# Designing a nanobody against profilin

The target, profilin from Sauria: MAGWQSYVDNLMCDGCCQEAAIVGYCDAKYVWAATAGGIFQSITPVEIDMIVGKDREGFFTNGLTLGAKKCSVIRDSLYVDGDCTMDIRTKSQGGEPTYNVAVGRAGRVLVFVMGKEGVHGGGLNKKAYSMAKYLRDSGF

The starting nanobody: QVQLVESGGGLVRTGGSLRLSCAASGSDSSIISAKWYRQAPGLQREWIATILPDGFKKYASSVEGRFTGSRENEETVYLYLNNLEPEDTAVYYCEVMLVRRLDPYWGQGTQVTVSS

A model of the two together, with the target as the first chain:
């Protein structure tokens, strides 16, 4: 079986992530595939625009949302050649854990991964980076 | 343990055709996507084809119109080489991304030799 869900399954296969997604940010600006039951499946075009938008500073002050979940931006290198990643952390509401999120930018899609509780951002960043690079080098 | 094996190479005359196969075997060997490369003696490895899950295919200009990639099943992809020319002589490699393995896998290569 080959499809965009297979890339989500690949991102999930080592057990470190609670969810992953492939999200279009050009003409097809919506979620192409995502782990069922998580927040990434509900990412909206407005939320995509915040991630890829020209204002690279406002979200450090104001945060952003992913599938309506409030998040903090930890580090932004989405438009830095050789990196093309962004590190995000969910905000706690009502005492639940926070989770690290990494975003990788390919030519037409974004790769999202969210770690399980206690999974550090560095490994997630590498995962998002590597998949985004693979897709970019493949024409996406 | 996963093994990735290219096959189908051989000696063929100018204008001839070959079908290369790239097959994954072992546990968890389902292929997401594949890329084909070739390396002629004394030259750097050259990308020639990409096959992605939704039917997206892309070819290097040097082979477009003559080479066609396809997916046979979850474990096997093909590269059809038509109207072969002597400059197509090279070792052909596939690189695959597997559903349940983080890093792509490479095969050992299969030799294609085109005689005039």
């Amino acid at each position: 079986m080959a499809g965009w869900q297979s890339y989500v399954d690949n991102l999930m296969c080592d057990g470190c992530c609670q969810e992953a997604a492939i999200v279009g940010y050009c003409d097809a600006k919506y979620v192409w595939a995502a782990t069922a039951g998580g927040i990434f499946q509900s990412i909206t075009p407005v939320e995509i625009d915040m991630i890829v938008g020209k204002d690279r500073e406002g979200f450090f002050t104001n945060g952003l949302t992913l599938g309506a979940k409030k998040c903090s931006v930890i580090r932004d290198s989405l438009y830095v050649d050789g990196d093309c990643t962004m590190d995000i952390r969910t905000k706690s509401q009502g005492g639940e854990p926070t989770y690290n999120v990494a975003v990788g930018r390919a030519g037409r899609v974004l790769v999202f991964v969210m770690g399980k509780e206690g999974v550090h951002g560095g490994g997630l960043n590498k995962k998002a980076y590597s998949m985004a690079k693979y897709l970019r080098d493949s024409g996406f | 343990q996963v093994q990735l094996v290219e096959s189908g190479g051989g000696l063929v005359r100018t204008g001839g055709s070959l079908r290369l196969s790239c097959a994954a075997s072992g546990s968890d060997s389902s292929i997401i996507s594949a890329k084909w490369y070739r390396q002629a003696p004394g030259l750097q490895r050259e990308w020639i084809a990409t096959i992605l899950p939704d039917g997206f295919k892309k070819y290097a200009s040097s082979v477009e119109g003559r080479f066609t990639g396809s997916r046979e099943n979850e474990e096997t992809v093909y590269l059809y080489l038509n109207n072969l020319e002597p400059e197509d002589t090279a070792v052909y490699y596939c690189e695959v991304m597997l559903v349940r393995r983080l890093d792509p896998y490479w095969g050992q290569g299969t030799q294609v030799t085109v005689s005039s």

The site spans profilin's N-terminal helix, which presents S6, Y7, N10 and C13, and its C-terminal helix and tail, which present M131, Y134, S138 and F140. The nanobody's CDR1 and CDR3 loops each reach both helices, while CDR2 meets the start of the first helix and the end of the chain. Residues are numbered sequentially, not by an antibody scheme.

All structures and binding outcomes here are computed, not measured. Each candidate is made by mutating the best nanobody so far, called the incumbent, and replaces it only if predicted to bind better.

## 1. V99L

Is predicted binding better after V99L in CDR3, or not?

Result: Not. It is predicted to be worse. V99 only grazes profilin's S6, D9, N10 and C13. The longer leucine leaves no reliable model of the complex, so contacts cannot explain the loss.

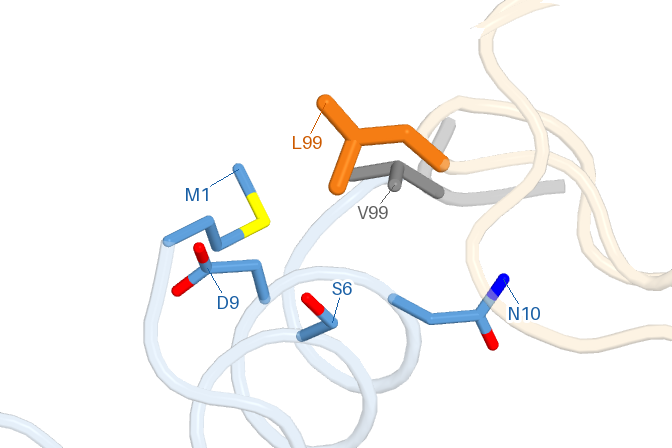
V99L near profilin's M1, S6, D9 and N10, with the old side chain gray, the new one orange and target residues blue. Each close-up shows one of several predicted models, with close polar atoms joined by dashes; only those that persist from model to model count as bonds in the text.

## 2. L98R

Is the candidate with L98R in CDR3 expected to bind less well than the incumbent?

Result: Yes, far less well in the prediction. L98 hydrogen-bonds through its backbone to profilin's N10, and the arginine candidate cannot be placed with confidence. Arginine has the same backbone groups, so the harm may come from a change in loop shape.

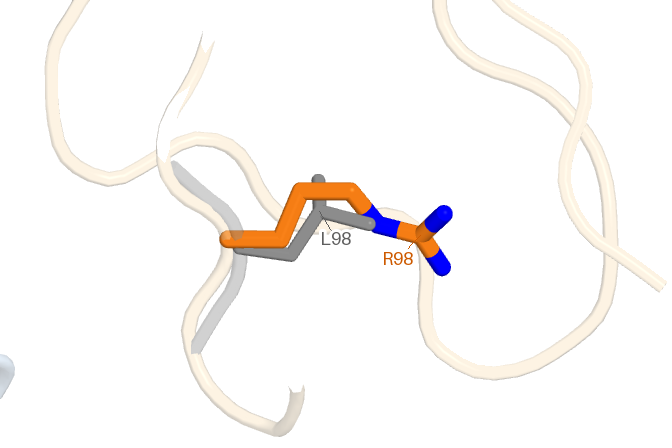
L98R, with no target residue near enough to be drawn.

## 3. I32V, S33F and L52S

What is your estimate: do I32V and S33F in CDR1, with L52S in CDR2, strengthen, weaken or preserve binding?

Result: They weaken it, by this estimate. In the incumbent, I32 rests against profilin's S6, Y7 and N10, S33 hydrogen-bonds to its Y7 and Y134, and L52 covers its S138 and F140. The new pose is uncertain, and no single mutation can be blamed.

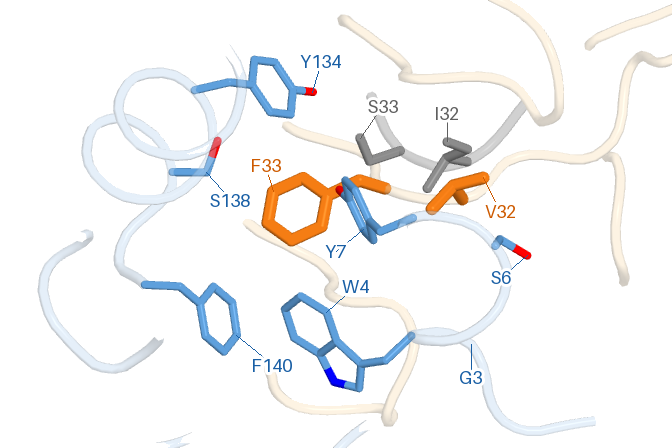
S33F and I32V, with target residues including S6, Y7 and Y134.

## 4. P53V, K58R and M97L

Does computed binding improve after P53V and K58R in CDR2 and M97L in CDR3, or not?

Result: It improves, by this prediction, and all three mutations carry forward. P53 lay against profilin's G3 and Y7, whereas V53 meets its A2 and G3. R58 reaches target G139, where lysine had no steady partner. L97 keeps methionine's hydrophobic contacts with target Y7, M131 and Y134. The credit belongs to the set, since none is tested alone.

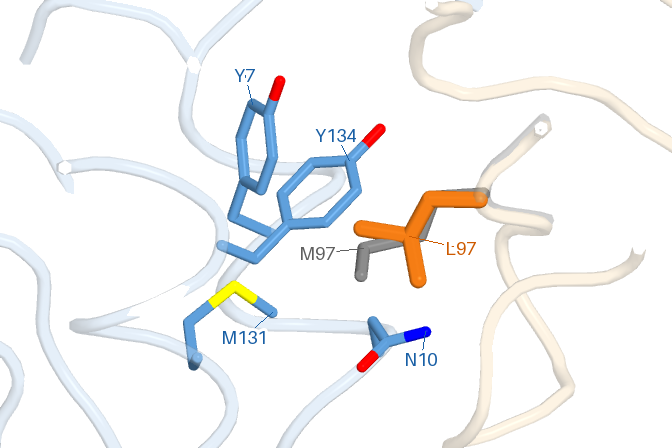
M97L among profilin's Y7, N10, M131 and Y134.

## 5. V99S

Is the V99S candidate predicted to bind less well than the incumbent?

Result: Yes, less well, as modelled. Valine skims profilin's D9, N10 and C13, while serine forms a backbone-to-backbone hydrogen bond with that N10. The added bond does not explain the loss, though valine's branched side chain may help shape CDR3.

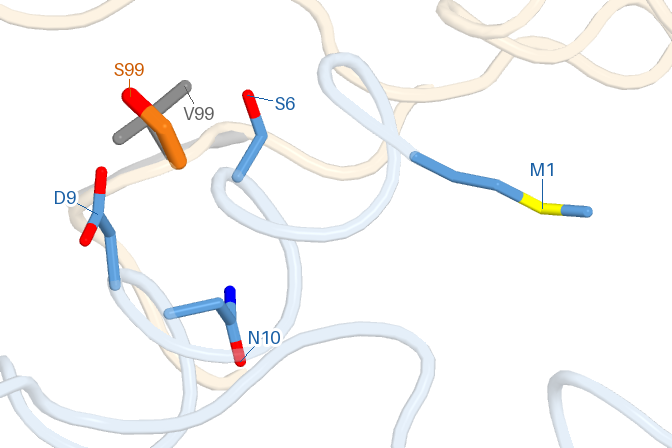
V99S beside target M1, S6, D9 and N10.

## 6. I32D

Would you expect I32D in CDR1 to strengthen, weaken or preserve binding?

Result: It greatly weakens predicted binding. Isoleucine lies against profilin's S6, Y7 and N10, and with aspartate no dependable pose emerges. Burying a charge against this uncharged stretch of helix is probably costly.

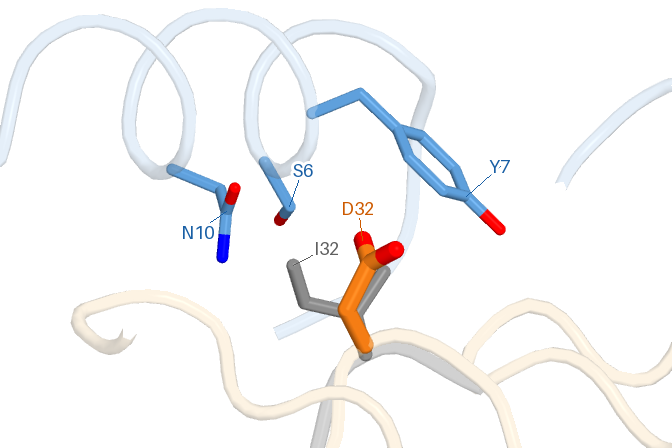
I32D overlaid on the earlier design's pose, with target S6, Y7 and N10.

## 7. S33I

Is modelled binding better after S33I in CDR1, or not?

Result: No, the prediction is worse. Serine's hydrogen bonds to profilin's Y7 and Y134 give way to nonpolar contact with both. Elsewhere, V99 gains a backbone bond to target N10, but L97 loses target Y7, and R58 nears the like-charged target R108. Extra bulk against the tyrosines may shift the whole interface.

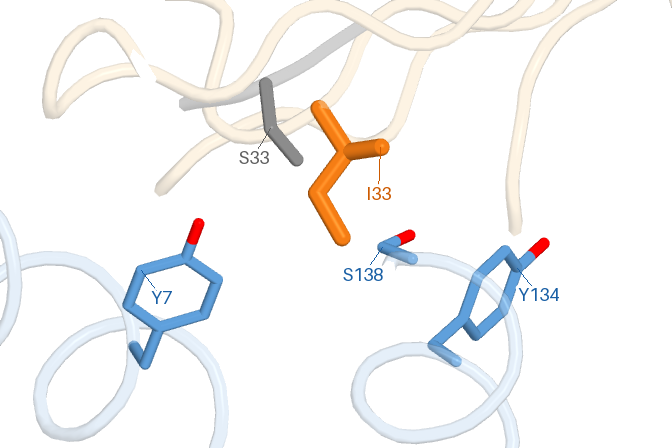
S33I with profilin's Y7, Y134 and S138.

## 8. I31A, L52I and L98I

With one mutation in each CDR, is the I31A, L52I and L98I candidate expected to bind less well than the incumbent?

Result: Yes, far less well, by this calculation. I31 has no lasting target contact, L52 leans on profilin's F140, and the L98 backbone bonds to its N10. The side chains all stay nonpolar, yet the candidate has no trustworthy placement, and the cause remains unresolved.

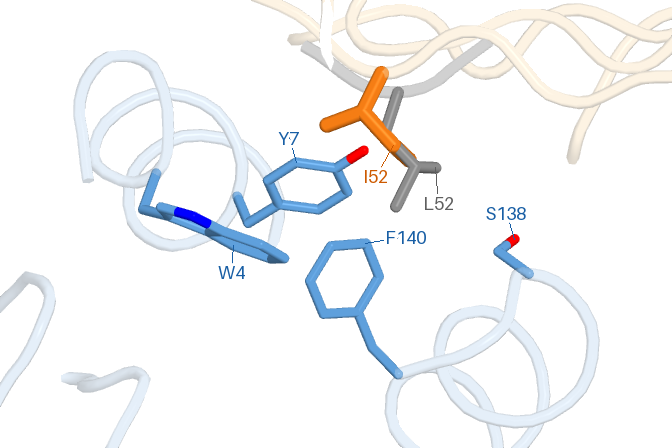
L52I near target W4, Y7, S138 and F140.

## 9. S33L, V53N and V99L

By your best estimate, do S33L, V53N and V99L strengthen, weaken or preserve binding?

Result: They weaken it, by this estimate. L33 presses against profilin's Y7 and Y134 without serine's hydrogen bonds. N53 gives up valine's contact with target A2 but bonds to target S6 and the G3 backbone. L99 meets target S6 and bonds through its backbone to target N10, while the I32 backbone gains a bond to target Y7. These gains do not explain the result, although S33I and V99L each fared worse alone.

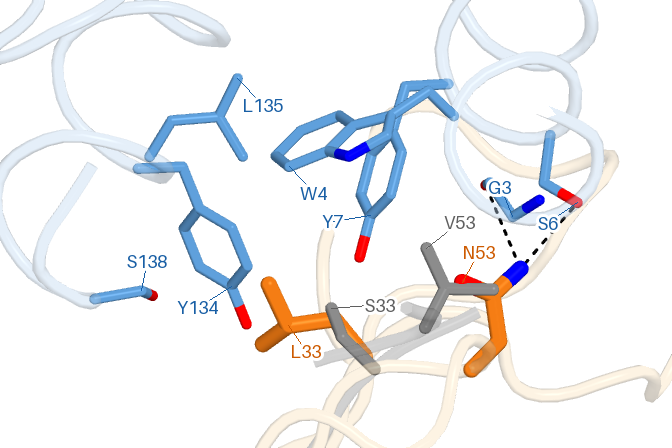
V53N and S33L, with target residues including G3, S6, Y7 and Y134.

## 10. V99A

Is predicted binding better after V99A, or not?

Result: Not. It is computed to be worse. Alanine still brushes profilin's N10 and C13 but no longer its D9, and S33 gains packing against target Y7. Larger, smaller and polar replacements have now all lost to valine, suggesting a role in loop shape that its light contacts do not reveal.

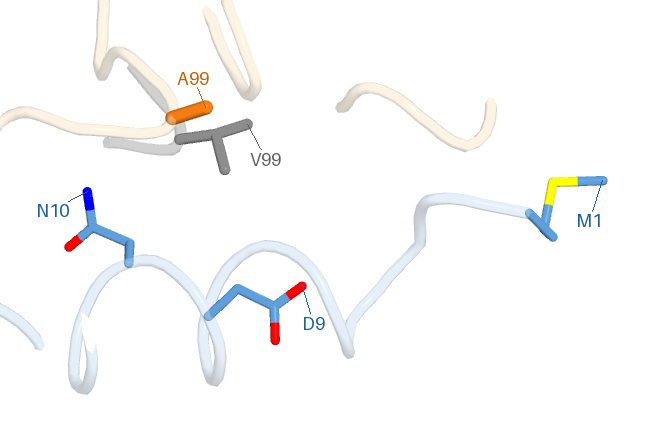
V99A beside profilin's M1, D9 and N10.

## 11. I31S, L97E and L102I

Is the candidate with I31S in CDR1 and L97E and L102I in CDR3 predicted to bind less well than the incumbent?

Result: Yes, predicted binding is far weaker. L97 nestles among profilin's Y7, M131 and Y134, L102 meets its C13 and D14, and I31 has no steady partner. The candidate's pose is unreliable. A charged glutamate in that hydrophobic patch is a plausible cause, but it is not tested alone.

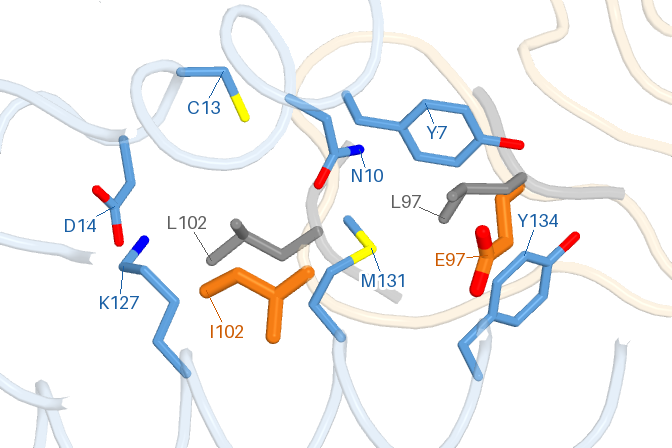
L97E and L102I overlaid on the earlier design's pose, with target residues including Y7, C13, D14, M131 and Y134.

## 12. K35R

Would you estimate that K35R in CDR1 strengthens, weakens or preserves binding?

Result: It strengthens it, by this estimate, and joins the incumbent. Like lysine, arginine lies against profilin's Y134 and S138 and hydrogen-bonds to the serine, though lysine's bond to the Y134 backbone is absent in this model. V53 gains contact with target W4, while R58 loses target G139. The contacts give no clear explanation, but arginine's broad, flat tip may fit this helix end better.

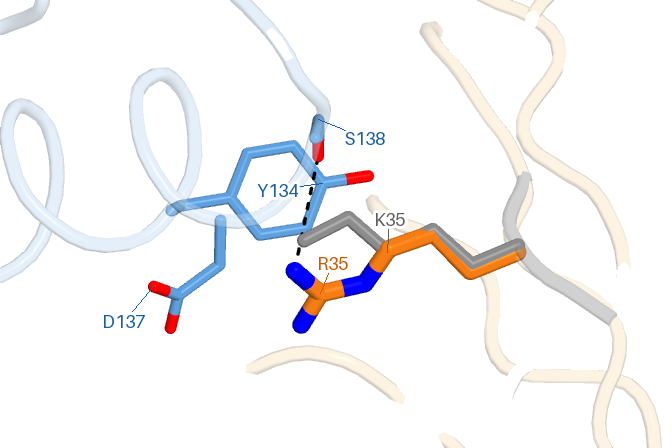
K35R with target Y134, D137 and S138.

## 13. F56V, R58G and E95Q

Is computed binding better after F56V and R58G in CDR2 and E95Q in CDR3, or not?

Result: No, it is predicted to be far worse. V56 still meets profilin's F140, G58 loses arginine's faint contact with target S138 and G139, and Q95 grazes target Y134 as glutamate did. V53 also loses target W4. Removing an aromatic ring and adding a flexible glycine may loosen CDR2, but the effects cannot be separated.

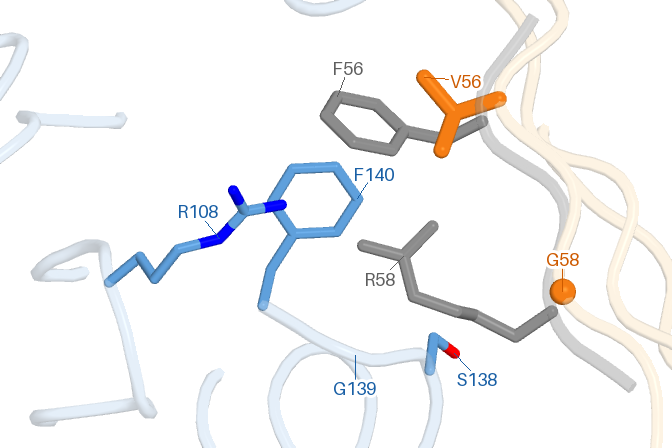
F56V and R58G near profilin's R108, S138, G139 and F140.

## 14. S33G

Is the S33G candidate expected to bind less well than the incumbent?

Result: No, it is predicted to bind better, and becomes the incumbent. Glycine gives up serine's hydrogen bonds to profilin's Y7 and Y134 and hardly touches either. Other hydrogen bonds appear: from the I32 backbone to target Y7, the V99 backbone to target N10, and R58 to the target's G139 backbone. Removing the side chain may let the loops settle closer, which also fits the losses with bulkier residues here.

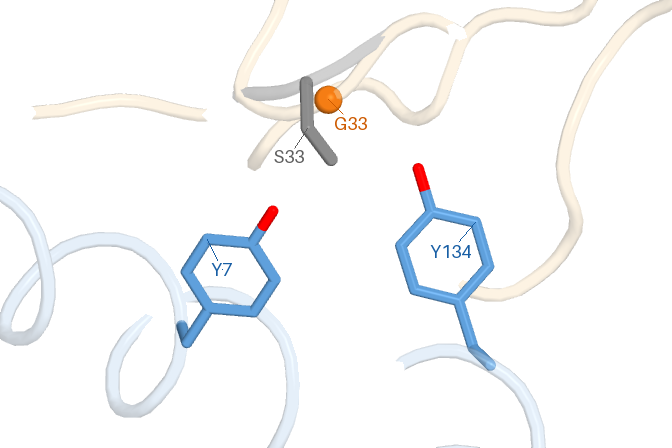
S33G beside target Y7 and Y134.

## 15. R58W

What is your estimate for R58W in CDR2: does it strengthen, weaken or preserve binding?

Result: It weakens it sharply, by this estimate. R58 bonds to the backbone of profilin's G139 despite sitting near the positive target R108. Tryptophan removes that charge pairing but yields no convincing pose. Its rigid ring probably cannot reproduce arginine's flexible reach.

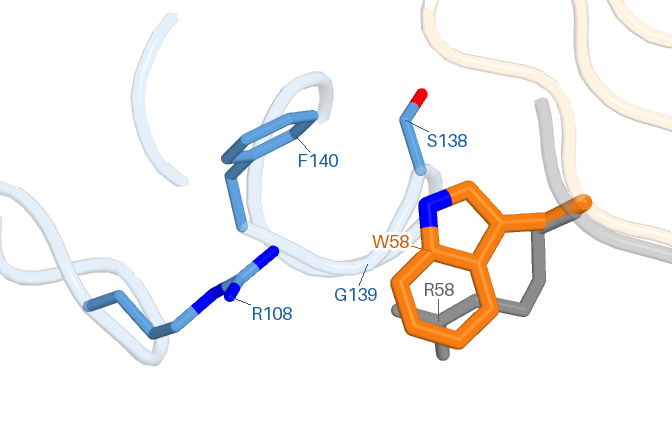
R58W with profilin's R108, S138, G139 and F140.

## 16. A34V, R35V and D54G

Is modelled binding better after A34V and R35V in CDR1 and D54G in CDR2, or not?

Result: Not. The prediction is far worse. A34 only skims profilin's Y134, and D54 its first few residues, whereas R35 now bonds to both target S138 and the Y134 backbone. The new complex is uncertain. Valine's side chain cannot make those bonds, so R35V is a likely but unproven cause.

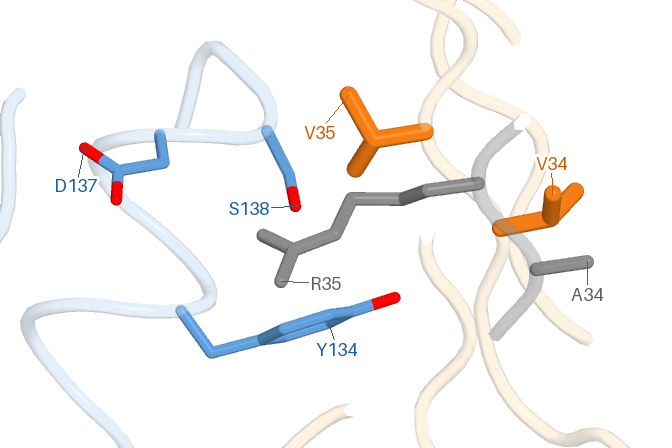
R35V and A34V near target Y134, D137 and S138.

## 17. L97F

Is the candidate with L97F in CDR3 predicted to bind less well than the incumbent?

Result: Yes, far less well, as computed. In this incumbent, leucine rests on profilin's Y134, while phenylalanine also reaches its Y7, N10 and M131. However, R35 loses its packing against target S138, R58 its bond to target G139, and L102 its contact with target C13. The larger ring may act as a wedge, gaining local contact at the expense of the wider fit.

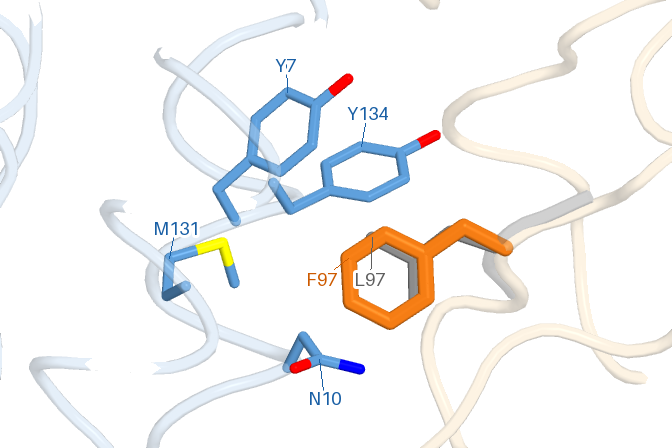
L97F among profilin's Y7, N10, M131 and Y134.

## 18. R35I, L97A and L102D

Would you expect R35I in CDR1, with L97A and L102D in CDR3, to strengthen, weaken or preserve binding?

Result: They greatly weaken it, by this estimate. No reliable pose shows the new contacts. Isoleucine cannot supply R35's hydrogen bonds, alanine offers less surface to profilin's Y134, and aspartate puts a negative charge where L102 met target C13 and the acidic D14. Any of these could contribute.

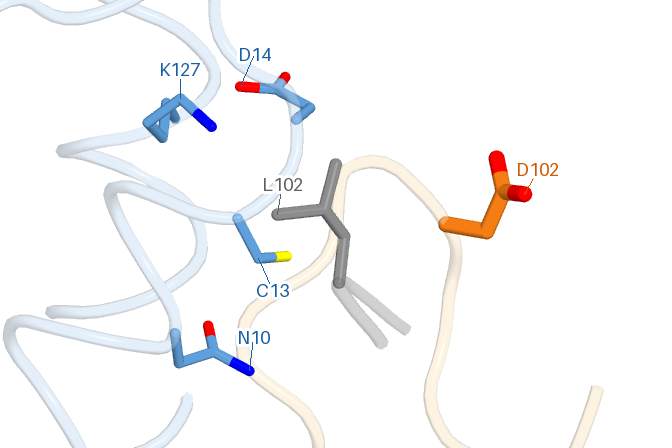
L102D overlaid on the earlier design's pose, with target N10, C13, D14 and K127.

## What profilin wants from a binder

The best design overall is candidate 14: QVQLVESGGGLVRTGGSLRLSCAASGSDSSIIGARWYRQAPGLQREWIATILVDGFKRYASSVEGRFTGSRENEETVYLYLNNLEPEDTAVYYCEVLLVRRLDPYWGQGTQVTVSS

It carries S33G, K35R, P53V, K58R and M97L. Its interface is modelled with confidence, and it is predicted to bind far better than the start.

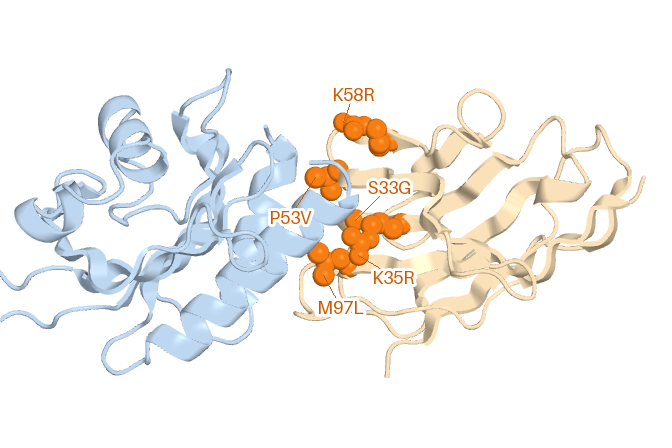
The final complex, with profilin pale blue, the nanobody pale orange and side chains that differ from the start as orange spheres.

Around profilin's Y7 and Y134, the predictions favor a close, uncrowded fit: hydrophobic I32, glycine at binder position 33, and a medium-sized nonpolar residue such as leucine at 97, with the binder's P104 also against Y134. Along the N-terminal helix, they favor a CDR3 whose L98, V99 and R101 backbones bond to target N10, with nonpolar L102 against target C13 and D14.

At profilin's C-terminal end, the predictions favor long hydrogen-bond donors: R35 for target Y134 and S138, and R58 for target G139. The binder's T50, L52 and aromatic F56 cover target S138 to F140, and V53 meets target G3 and Y7, though none of these four is tested alone.

The predictions argue against bulk at binder position 33, large rings at 58 or 97, aspartate at 32, arginine at 98, and exchanging V99 for leucine, serine or alanine. They favor a good fit across all three loops over extra contacts at any one residue.